# Mutations in an antibody Fv against Enterocin A Immunity

The target was Enterocin A Immunity, from Bacillales: MSAKNKLKIDEQKVLNDIYDLVLDPNTLEQERNVLLSCKNSIEKGGNLFFCIRQLQKDLRPFAIKLELSTKVSKYYVEISNYKTFDRRFSIGFFW

The starting Fv, numbered sequentially along its heavy (H:) and light (L:) chains, was: VH: EVQLVESGGGLVQPGGSLRLSCAASGFSLNIFYIHWVRQAPGKGLEWVASIVPLLGSTSYADSVKGRFTISADTSKNTAYLQMNSLRAEDTAVYYCARNPNGDDFGDDDAYRYYWGQGTLVTVSS VL: DIQMTQSPSSLSASVGDRVTITCRASQSIDDEDLAWYQQKPGKAPKLLIYSADDLVSGVPSRFSGSRSGTDFTLTISSLQPEDFATYYCQQDEYYDVWTFGQGTKVELK

Here is the predicted structure of the unmutated complex.
């Protein structure tokens, strides 16, 4: 059970989670925009891990300031707790 | 540089109260799980409590439930442990520590647990 | 709650010896949830290994981790004088709660 197995997060689960957040009436407009951007990137064949890290990067300023909606806050914590990283993806992370 | 600095330890009588602080620098405390872990003299490590300020959620070890309260002040980037109804068995060095967070892509520190230096609490008559 | 049973509680060894320390989880946990720490007197614990077998940058290669079922093992292939310390395993499968093994004190024979 190596770290590689944890880099293969379930794409369908991610798409379903994002879909549920986008449709939630309490999701803020700025959150919905970055969630949709992530979902679109995945659907166009983007690397799943990279797309999720970009979503995390896009939400991080709001998370730090405690400005995320409740469900998006929980999702931010969930995606931040993927403990295994492939260093090859770090080049694409922008803060 | 990521740092955690504990303070507030000291000598207190049984039944007394004490408040520990964990000042964070080099990162925003708001988006991490922050933990208190204690070590009685000559004993092993015992997890005590945790908070993630983003969610406002807390967890406690059974040994301290109802007596200890973990909290955070986001404006000061500081976590606290309020210890009430102190007992002799609460005598320990108290460490604060931080879970890893995946926001720091490709940095080995993203998988590190950071610990403070500890602050000594002595509960004695 | 998950319990971590660490063995042995202490051992005596000479410089150059191979040292093996085991933690058994009370239920199955993922590799990513298991860490190994070294602690010297008067110091905070220092992370050696994360995700069961990933060596922290700067930790000597004589340290390694492995897994067999619910048993996780820390190995020091050739003990050095600076390795006399107490070692702990730790799990955090639920990120809000940590569980430590009881510790293993490695002493000079």
């Amino acid at each position: 059970m190596s770290a590689k197995n944890k880099l293969k997060i379930d794409e369908q689960k991610v798409l379903n989670d994002i879909y549920d957040l986008v449709l939630d009436p309490n999701t803020l407009e700025q959150e919905r925009n970055v969630l949709l951007s992530c979902k679109n990137s995945i659907e166009k064949g983007g690397n799943l891990f990279f797309c999720i890290r970009q979503l995390q990067k896009d939400l991080r300023p709001f998370a730090i300031k405690l400005e995320l909606s409740t469900k998006v806050s929980k999702y931010y914590v969930e995606i931040s707790n993927y403990k295994t990283f492939d260093r090859r993806f770090s080049i694409g992370f922008f803060w | 540089e990521v740092q955690l600095v504990e303070s507030g330890g000291g000598l207190v009588q049984p039944g007394g109260s004490l408040r520990l602080s964990c000042a964070a620098s080099g990162f925003s405390l708001n988006i991490f799980y922050i933990h208190w872990v204690r070590q009685a003299p000559g004993k092993g490590l015992e997890w005590v409590a945790s908070i993630v300020p983003l969610l406002g959620s807390t967890s406690y070890a059974d040994s301290v439930k109802g007596r200890f309260t973990i909290s955070a002040d986001t404006s000061k980037n500081t976590a606290y442990l309020q210890m009430n109804s102190l007992r002799a068995e609460d005598t320990a060095v108290y460490y604060c520590a931080r879970n890893p967070n995946g926001d720091d892509f490709g940095d080995d520190d993203a998988y590190r647990y950071y610990w403070g230096q500890g602050t000594l609490v002595t509960v004695s008559s | 709650d998950i319990q971590m049973t660490q063995s042995p509680s202490s051992l005596s060894a000479s410089v150059g010896d191979r040292v093996t320390i085991t933690c058994r989880a009370s239920q199955s946990i993922d590799d990513e949830d298991l860490a190994w720490y070294q602690q010297k007197p008067g110091k905070a614990p220092k992370l050696l290994i994360y995700s069961a077998d990933d060596l922290v940058s700067g930790v000597p290669s004589r340290f390694s981790g492995s897994r067999s079922g619910t048993d996780f093992t820390l190995t020091i292939s050739s003990l050095q004088p600076e390795d006399f310390a107490t070692y702990y395993c730790q799990q955090d499968e639920y990120y809000d709660v940590w569980t430590f093994g009881q510790g293993t004190k490695v002493e000079l024979k």

All structures and binding outcomes were predicted by a computational model, and none was measured.

## Heavy-chain loops on the target helices

The first variant, H:F105D, replaced a CDR-H3 phenylalanine that lay against target Arg53 and Ser90. It ranked about level with the starting design, which remained the parent sequence. The Fv shifted, H:Asp105 formed salt bridges with target Lys57 and Arg60, and H:Tyr111 stopped packing against target Lys83. The new charge pairs may have merely offset the lost packing.

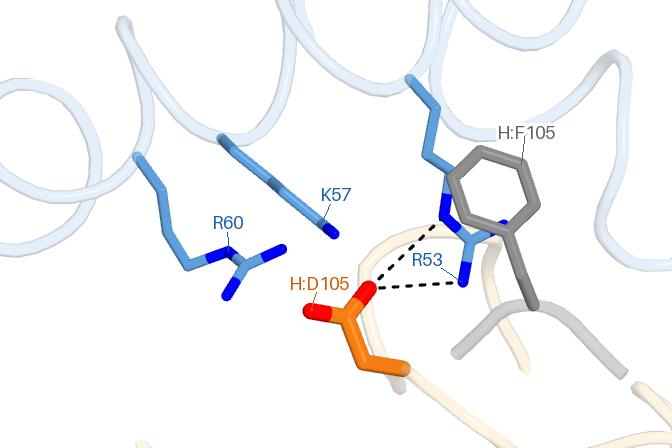
H:F105D near target Arg53, Lys57 and Arg60 (blue), with the old side chain (gray) overlaid on the pose of the new one (orange). Dashes in these pictures mark polar contacts in a single prediction; the discussion ignores those that don't recur across predictions.

H:Y33F removed the hydroxyl from a CDR-H1 tyrosine resting on target Val77. The mutation was predicted to be harmless, but was not retained. H:Phe33 kept the valine contact, suggesting that the ring sufficed for it.

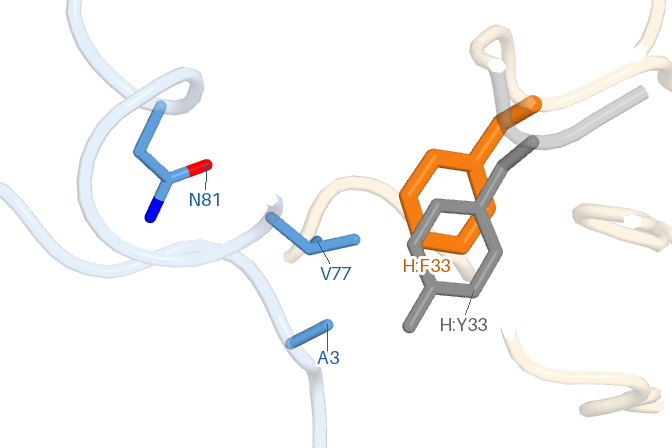
H:Y33F beside target Ala3, Val77 and Asn81.

In CDR-H2, H:L54F enlarged a leucine seated among target Ala63, Leu66, Ser73 and Tyr76. The modelled interaction weakened. H:Phe54 met target Ala63, Ser73 and Val77 in an altered pose, and despite new contacts elsewhere, H:Ser28 and H:Asn30 lost their hold on the target's Ile64 and Leu66 patch. The ring was probably too bulky for the leucine's place.

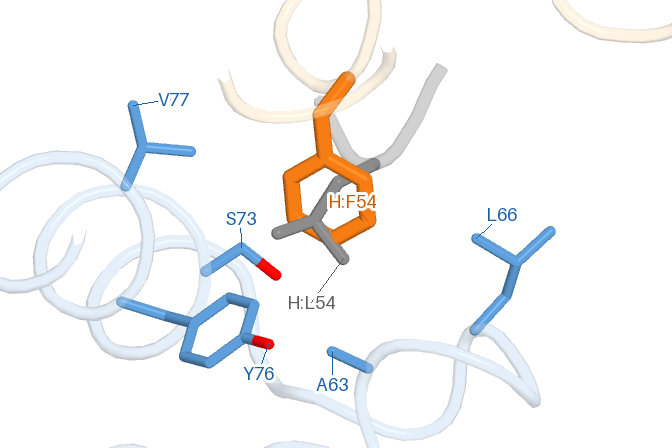
H:L54F among target Ala63, Leu66, Ser73, Tyr76 and Val77.

## CDR-L1 and CDR-H1

L:D31W put tryptophan in place of a CDR-L1 aspartate that only grazed target Ser2. The predicted effect was neutral, and the parent sequence stood. With the Fv repositioned, L:Trp31 lay against target Arg88. Aromatic rings often pair well with arginine, but this contact brought no evident net gain.

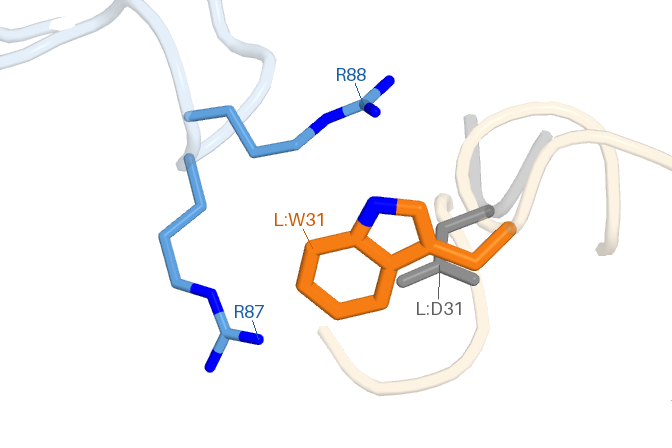
L:D31W near target Arg87 and Arg88, with the parent overlaid on the new pose.

H:I31T altered a CDR-H1 isoleucine that nestled against target Ala63, Ile64 and Tyr76. By the model, this variant was less likely to bind. It could not be placed reliably on the target, so its contacts were unknown. A smaller, more polar side chain plausibly covered this hydrophobic patch less well.

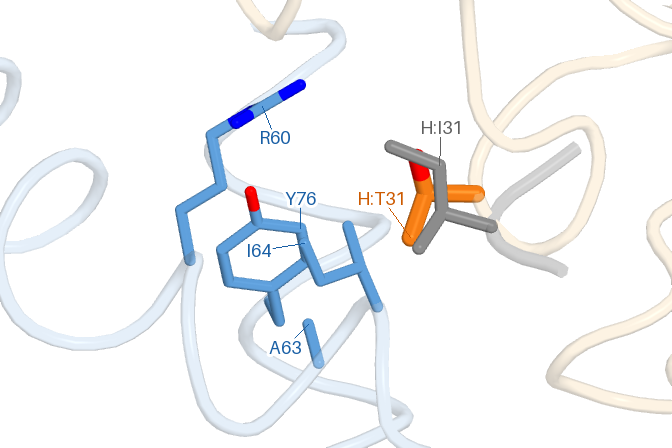
H:I31T with target Arg60, Ala63, Ile64 and Tyr76.

In the same loop, H:S28G removed a serine side chain that leaned on target Ile64. The variant ranked far worse, and no dependable arrangement of the complex emerged. Both the missing contact and glycine's greater backbone freedom could have unsettled the loop, although the two could not be separated.

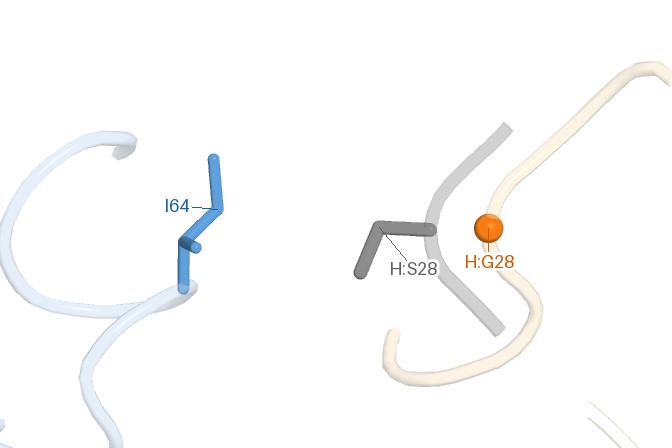
H:S28G beside target Ile64.

L:D33G removed a CDR-L1 carboxylate that formed a salt bridge with target Lys83. The modelled interaction was about as strong as before, and the mutation was not kept. In the shifted pose, L:Gly33 just brushed target Lys4, L:Asp92 lost its own bridge to target Lys83, and H:Asp103 lost a hydrogen bond to target Gln56. These polar links apparently contributed little overall, perhaps because water competed for them.

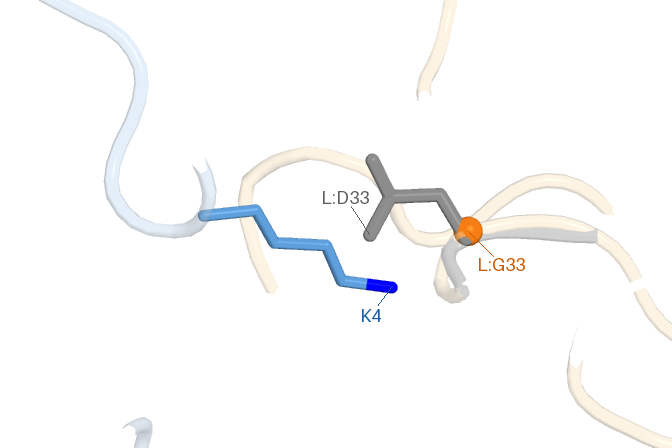
L:D33G near target Lys4, with the parent overlaid on the new pose.

## Around the target helix from Ser73 to Asn81

H:G102N added a side chain to a CDR-H3 glycine whose backbone was hydrogen bonded to that of target Ser80. The predicted effect was positive, and this variant became the parent sequence. H:Asn102 preserved that bond, added one to the backbone of target Ile79, and packed against target Arg53 and Ser80. As the pose moved, H:Tyr33 gained a hydrogen bond to target Ser2, and L:Asp33 and L:Asp92 engaged target Lys4, while H:Asp103 lost its bond to target Gln56. The amide probably helped by satisfying an exposed backbone group, though the wider rearrangement may have contributed.

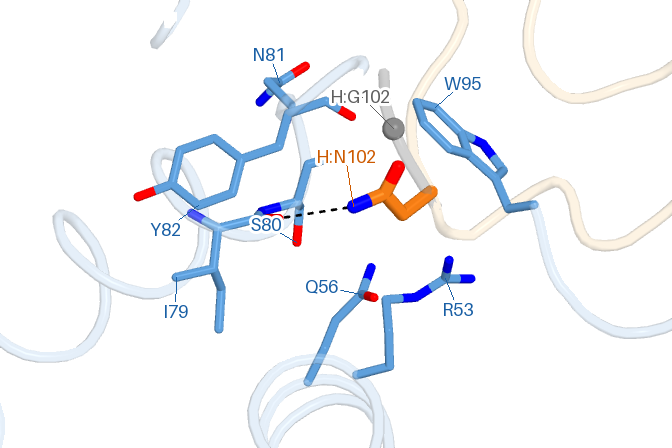
H:G102N with target residues including Arg53, Gln56, Ile79, Ser80 and Tyr82.

On this background, H:L55I exchanged a CDR-H2 leucine touching target Ser73, Lys74 and Val77 for its isomer. The modelled interaction grew stronger, and the mutation was carried forward. H:Ile55 touched the same residues in an adjusted pose. H:Tyr33 now met target Asn81, whereas the recently gained links to target Ser2 and Lys4 disappeared. Branching nearer the backbone may have fitted the helix better, but the contacts alone did not explain the gain.

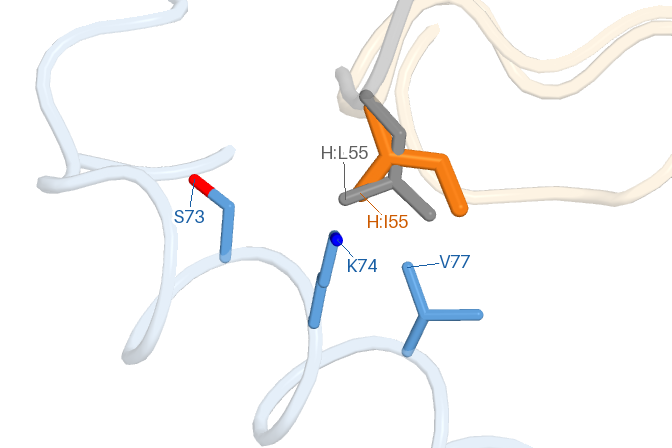
H:L55I against target Ser73, Lys74 and Val77.

H:L54R introduced a charge at the neighbouring leucine, which by then contacted target Ala63, Leu66, Ser73, Tyr76 and Val77. It was predicted to be very harmful. H:Arg54 hydrogen bonded to target Ser73 and the Ala63 backbone, and new polar links appeared elsewhere, but H:Ser28 and H:Asn30 again came away from the target's Ile64 and Leu66 patch. The added bonds seemingly could not repay the disrupted hydrophobic fit.

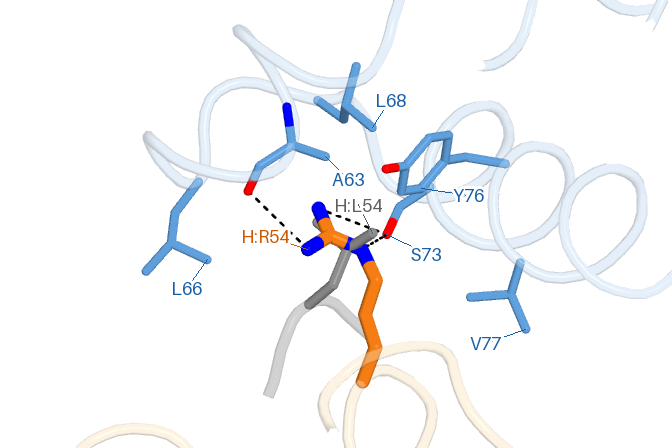
H:L54R among target Ala63, Leu66, Leu68, Ser73, Tyr76 and Val77.

H:I31M placed a longer, unbranched side chain where isoleucine met target Ala63, Ile64 and Tyr76. It ranked worse than the parent sequence. H:Met31 kept those partners and reached target Arg60, and the shifted Fv gained hydrogen bonds elsewhere. However, H:Ser28 left target Ile64, and H:Asn30 left target Leu66. Together with the threonine result, this suggested a need for isoleucine's shape as well as its hydrophobicity.

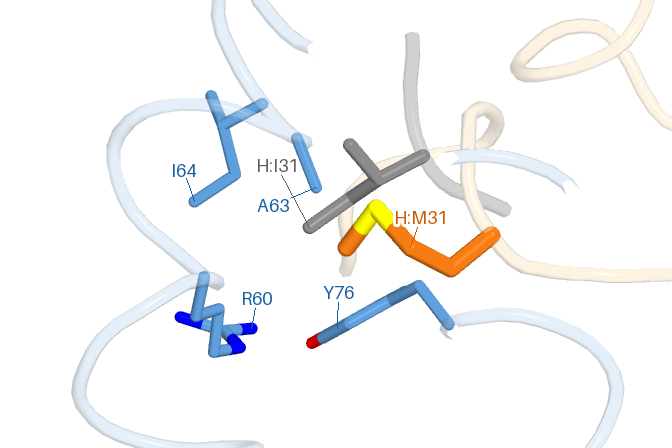
H:I31M with target Arg60, Ala63, Ile64 and Tyr76.

H:L54K substituted lysine for the leucine lying between target Ala63 and Leu66 on one side and Ser73, Tyr76 and Val77 on the other. Binding became far less likely, by the model, which found no trustworthy pose. As with arginine, a long, charged side chain presumably suited this largely nonpolar site poorly.

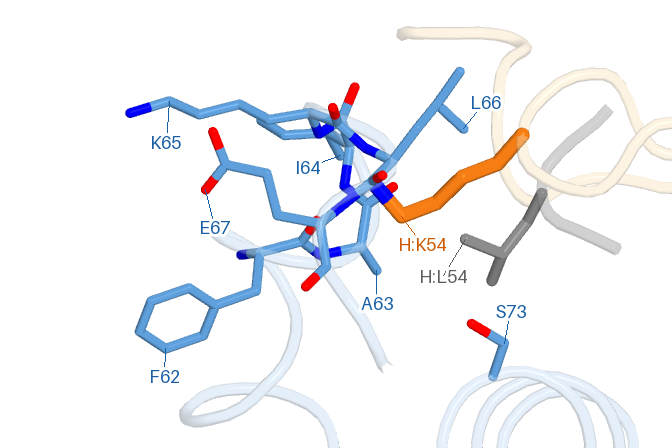
H:L54K overlaid on the parent's pose, near target residues including Ala63, Ile64, Leu66 and Ser73.

## The margins of the interface

H:F32Y added a hydroxyl to a CDR-H1 phenylalanine that had no persistent contact with the target. The mutation was predicted to be helpful and joined the parent sequence. H:Tyr32 likewise made no lasting contact, and H:Tyr33 lost its packing against target Asn81. The contacts did not account for the improvement, although an effect on loop conformation was possible.

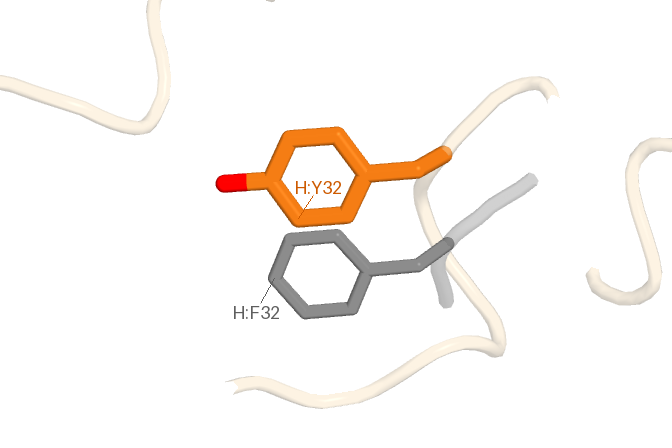
H:F32Y, with no target residue close enough to be drawn.

In CDR-L2, L:D54E lengthened an aspartate that made only glancing contact with target Arg87. The ranking hardly moved, and the parent sequence was retained. L:Glu54 found no consistent partner, so exchanging one acid for another here probably mattered little.

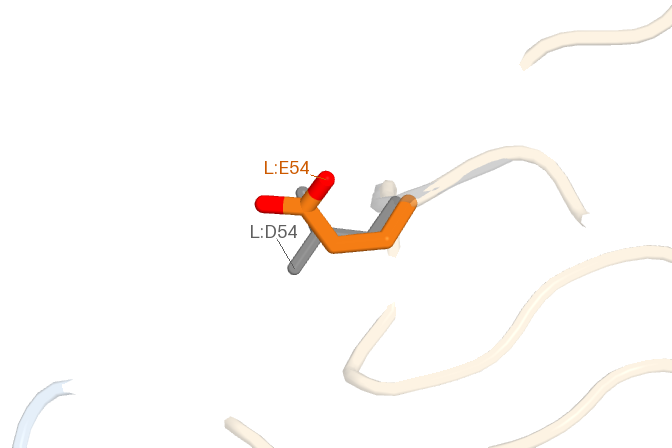
L:D54E, with the parent overlaid on the new pose and no target residue within drawing range.

H:N99S shortened a CDR-H3 asparagine that did not regularly touch the target. Its predicted effect was neutral, and it was not adopted. H:Ser99 also stayed unengaged, consistent with a position that accepted either small polar residue.

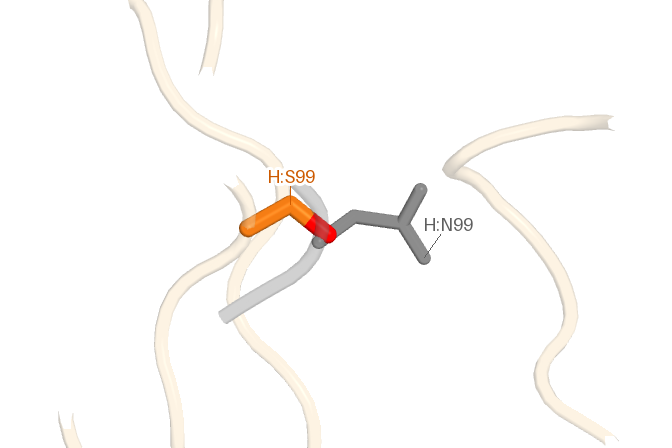
H:N99S, with no target residue near enough to show.

## The interface as a whole

The best design was H:F32Y + H:L55I + H:G102N, which ranked far better than the start, although its interface was predicted with only moderate confidence.

Its sequence was: VH: EVQLVESGGGLVQPGGSLRLSCAASGFSLNIYYIHWVRQAPGKGLEWVASIVPLIGSTSYADSVKGRFTISADTSKNTAYLQMNSLRAEDTAVYYCARNPNNDDFGDDDAYRYYWGQGTLVTVSS VL: DIQMTQSPSSLSASVGDRVTITCRASQSIDDEDLAWYQQKPGKAPKLLIYSADDLVSGVPSRFSGSRSGTDFTLTISSLQPEDFATYYCQQDEYYDVWTFGQGTKVELK

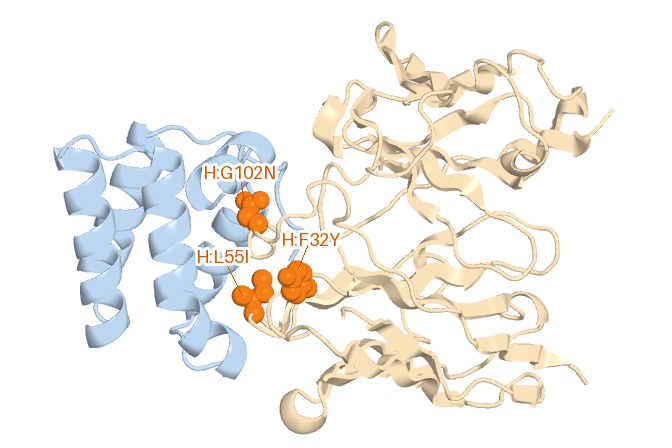
The final complex, with the target pale blue, the Fv pale orange and the mutated side chains as orange spheres.

The predictions favored branched aliphatic side chains on the target surface formed by Ala63, Ile64, Tyr76 and Val77: isoleucine at H:31, leucine at H:54 and isoleucine at H:55. Beside them, H:Ser28 and H:Asn30 held the target's Ile64 and Leu66 patch, and every poorer variant with a reliable pose lost contacts there. Either tyrosine or phenylalanine served at H:33, while tyrosine was preferred at H:32 for reasons that remained unclear.

In CDR-H3, the model favored asparagine over glycine at H:102, where in the final design it lay against target Ser80 and hydrogen bonded to the target Tyr82 backbone. Acidic and aromatic residues met the surrounding basic surface, including H:Asp103 at target Arg60, H:Phe105 at target Arg53 and Lys57, and L:Asp92 and L:Tyr95 at target Lys83. Yet adding salt bridges through H:F105D or removing them through L:D33G made little predicted difference.

The predictions argued against phenylalanine or a positive charge at H:54, threonine or methionine at H:31, and glycine at H:28. Above all, they favored preserving the close hydrophobic fit of CDR-H1 and CDR-H2 over gaining polar contacts at its expense.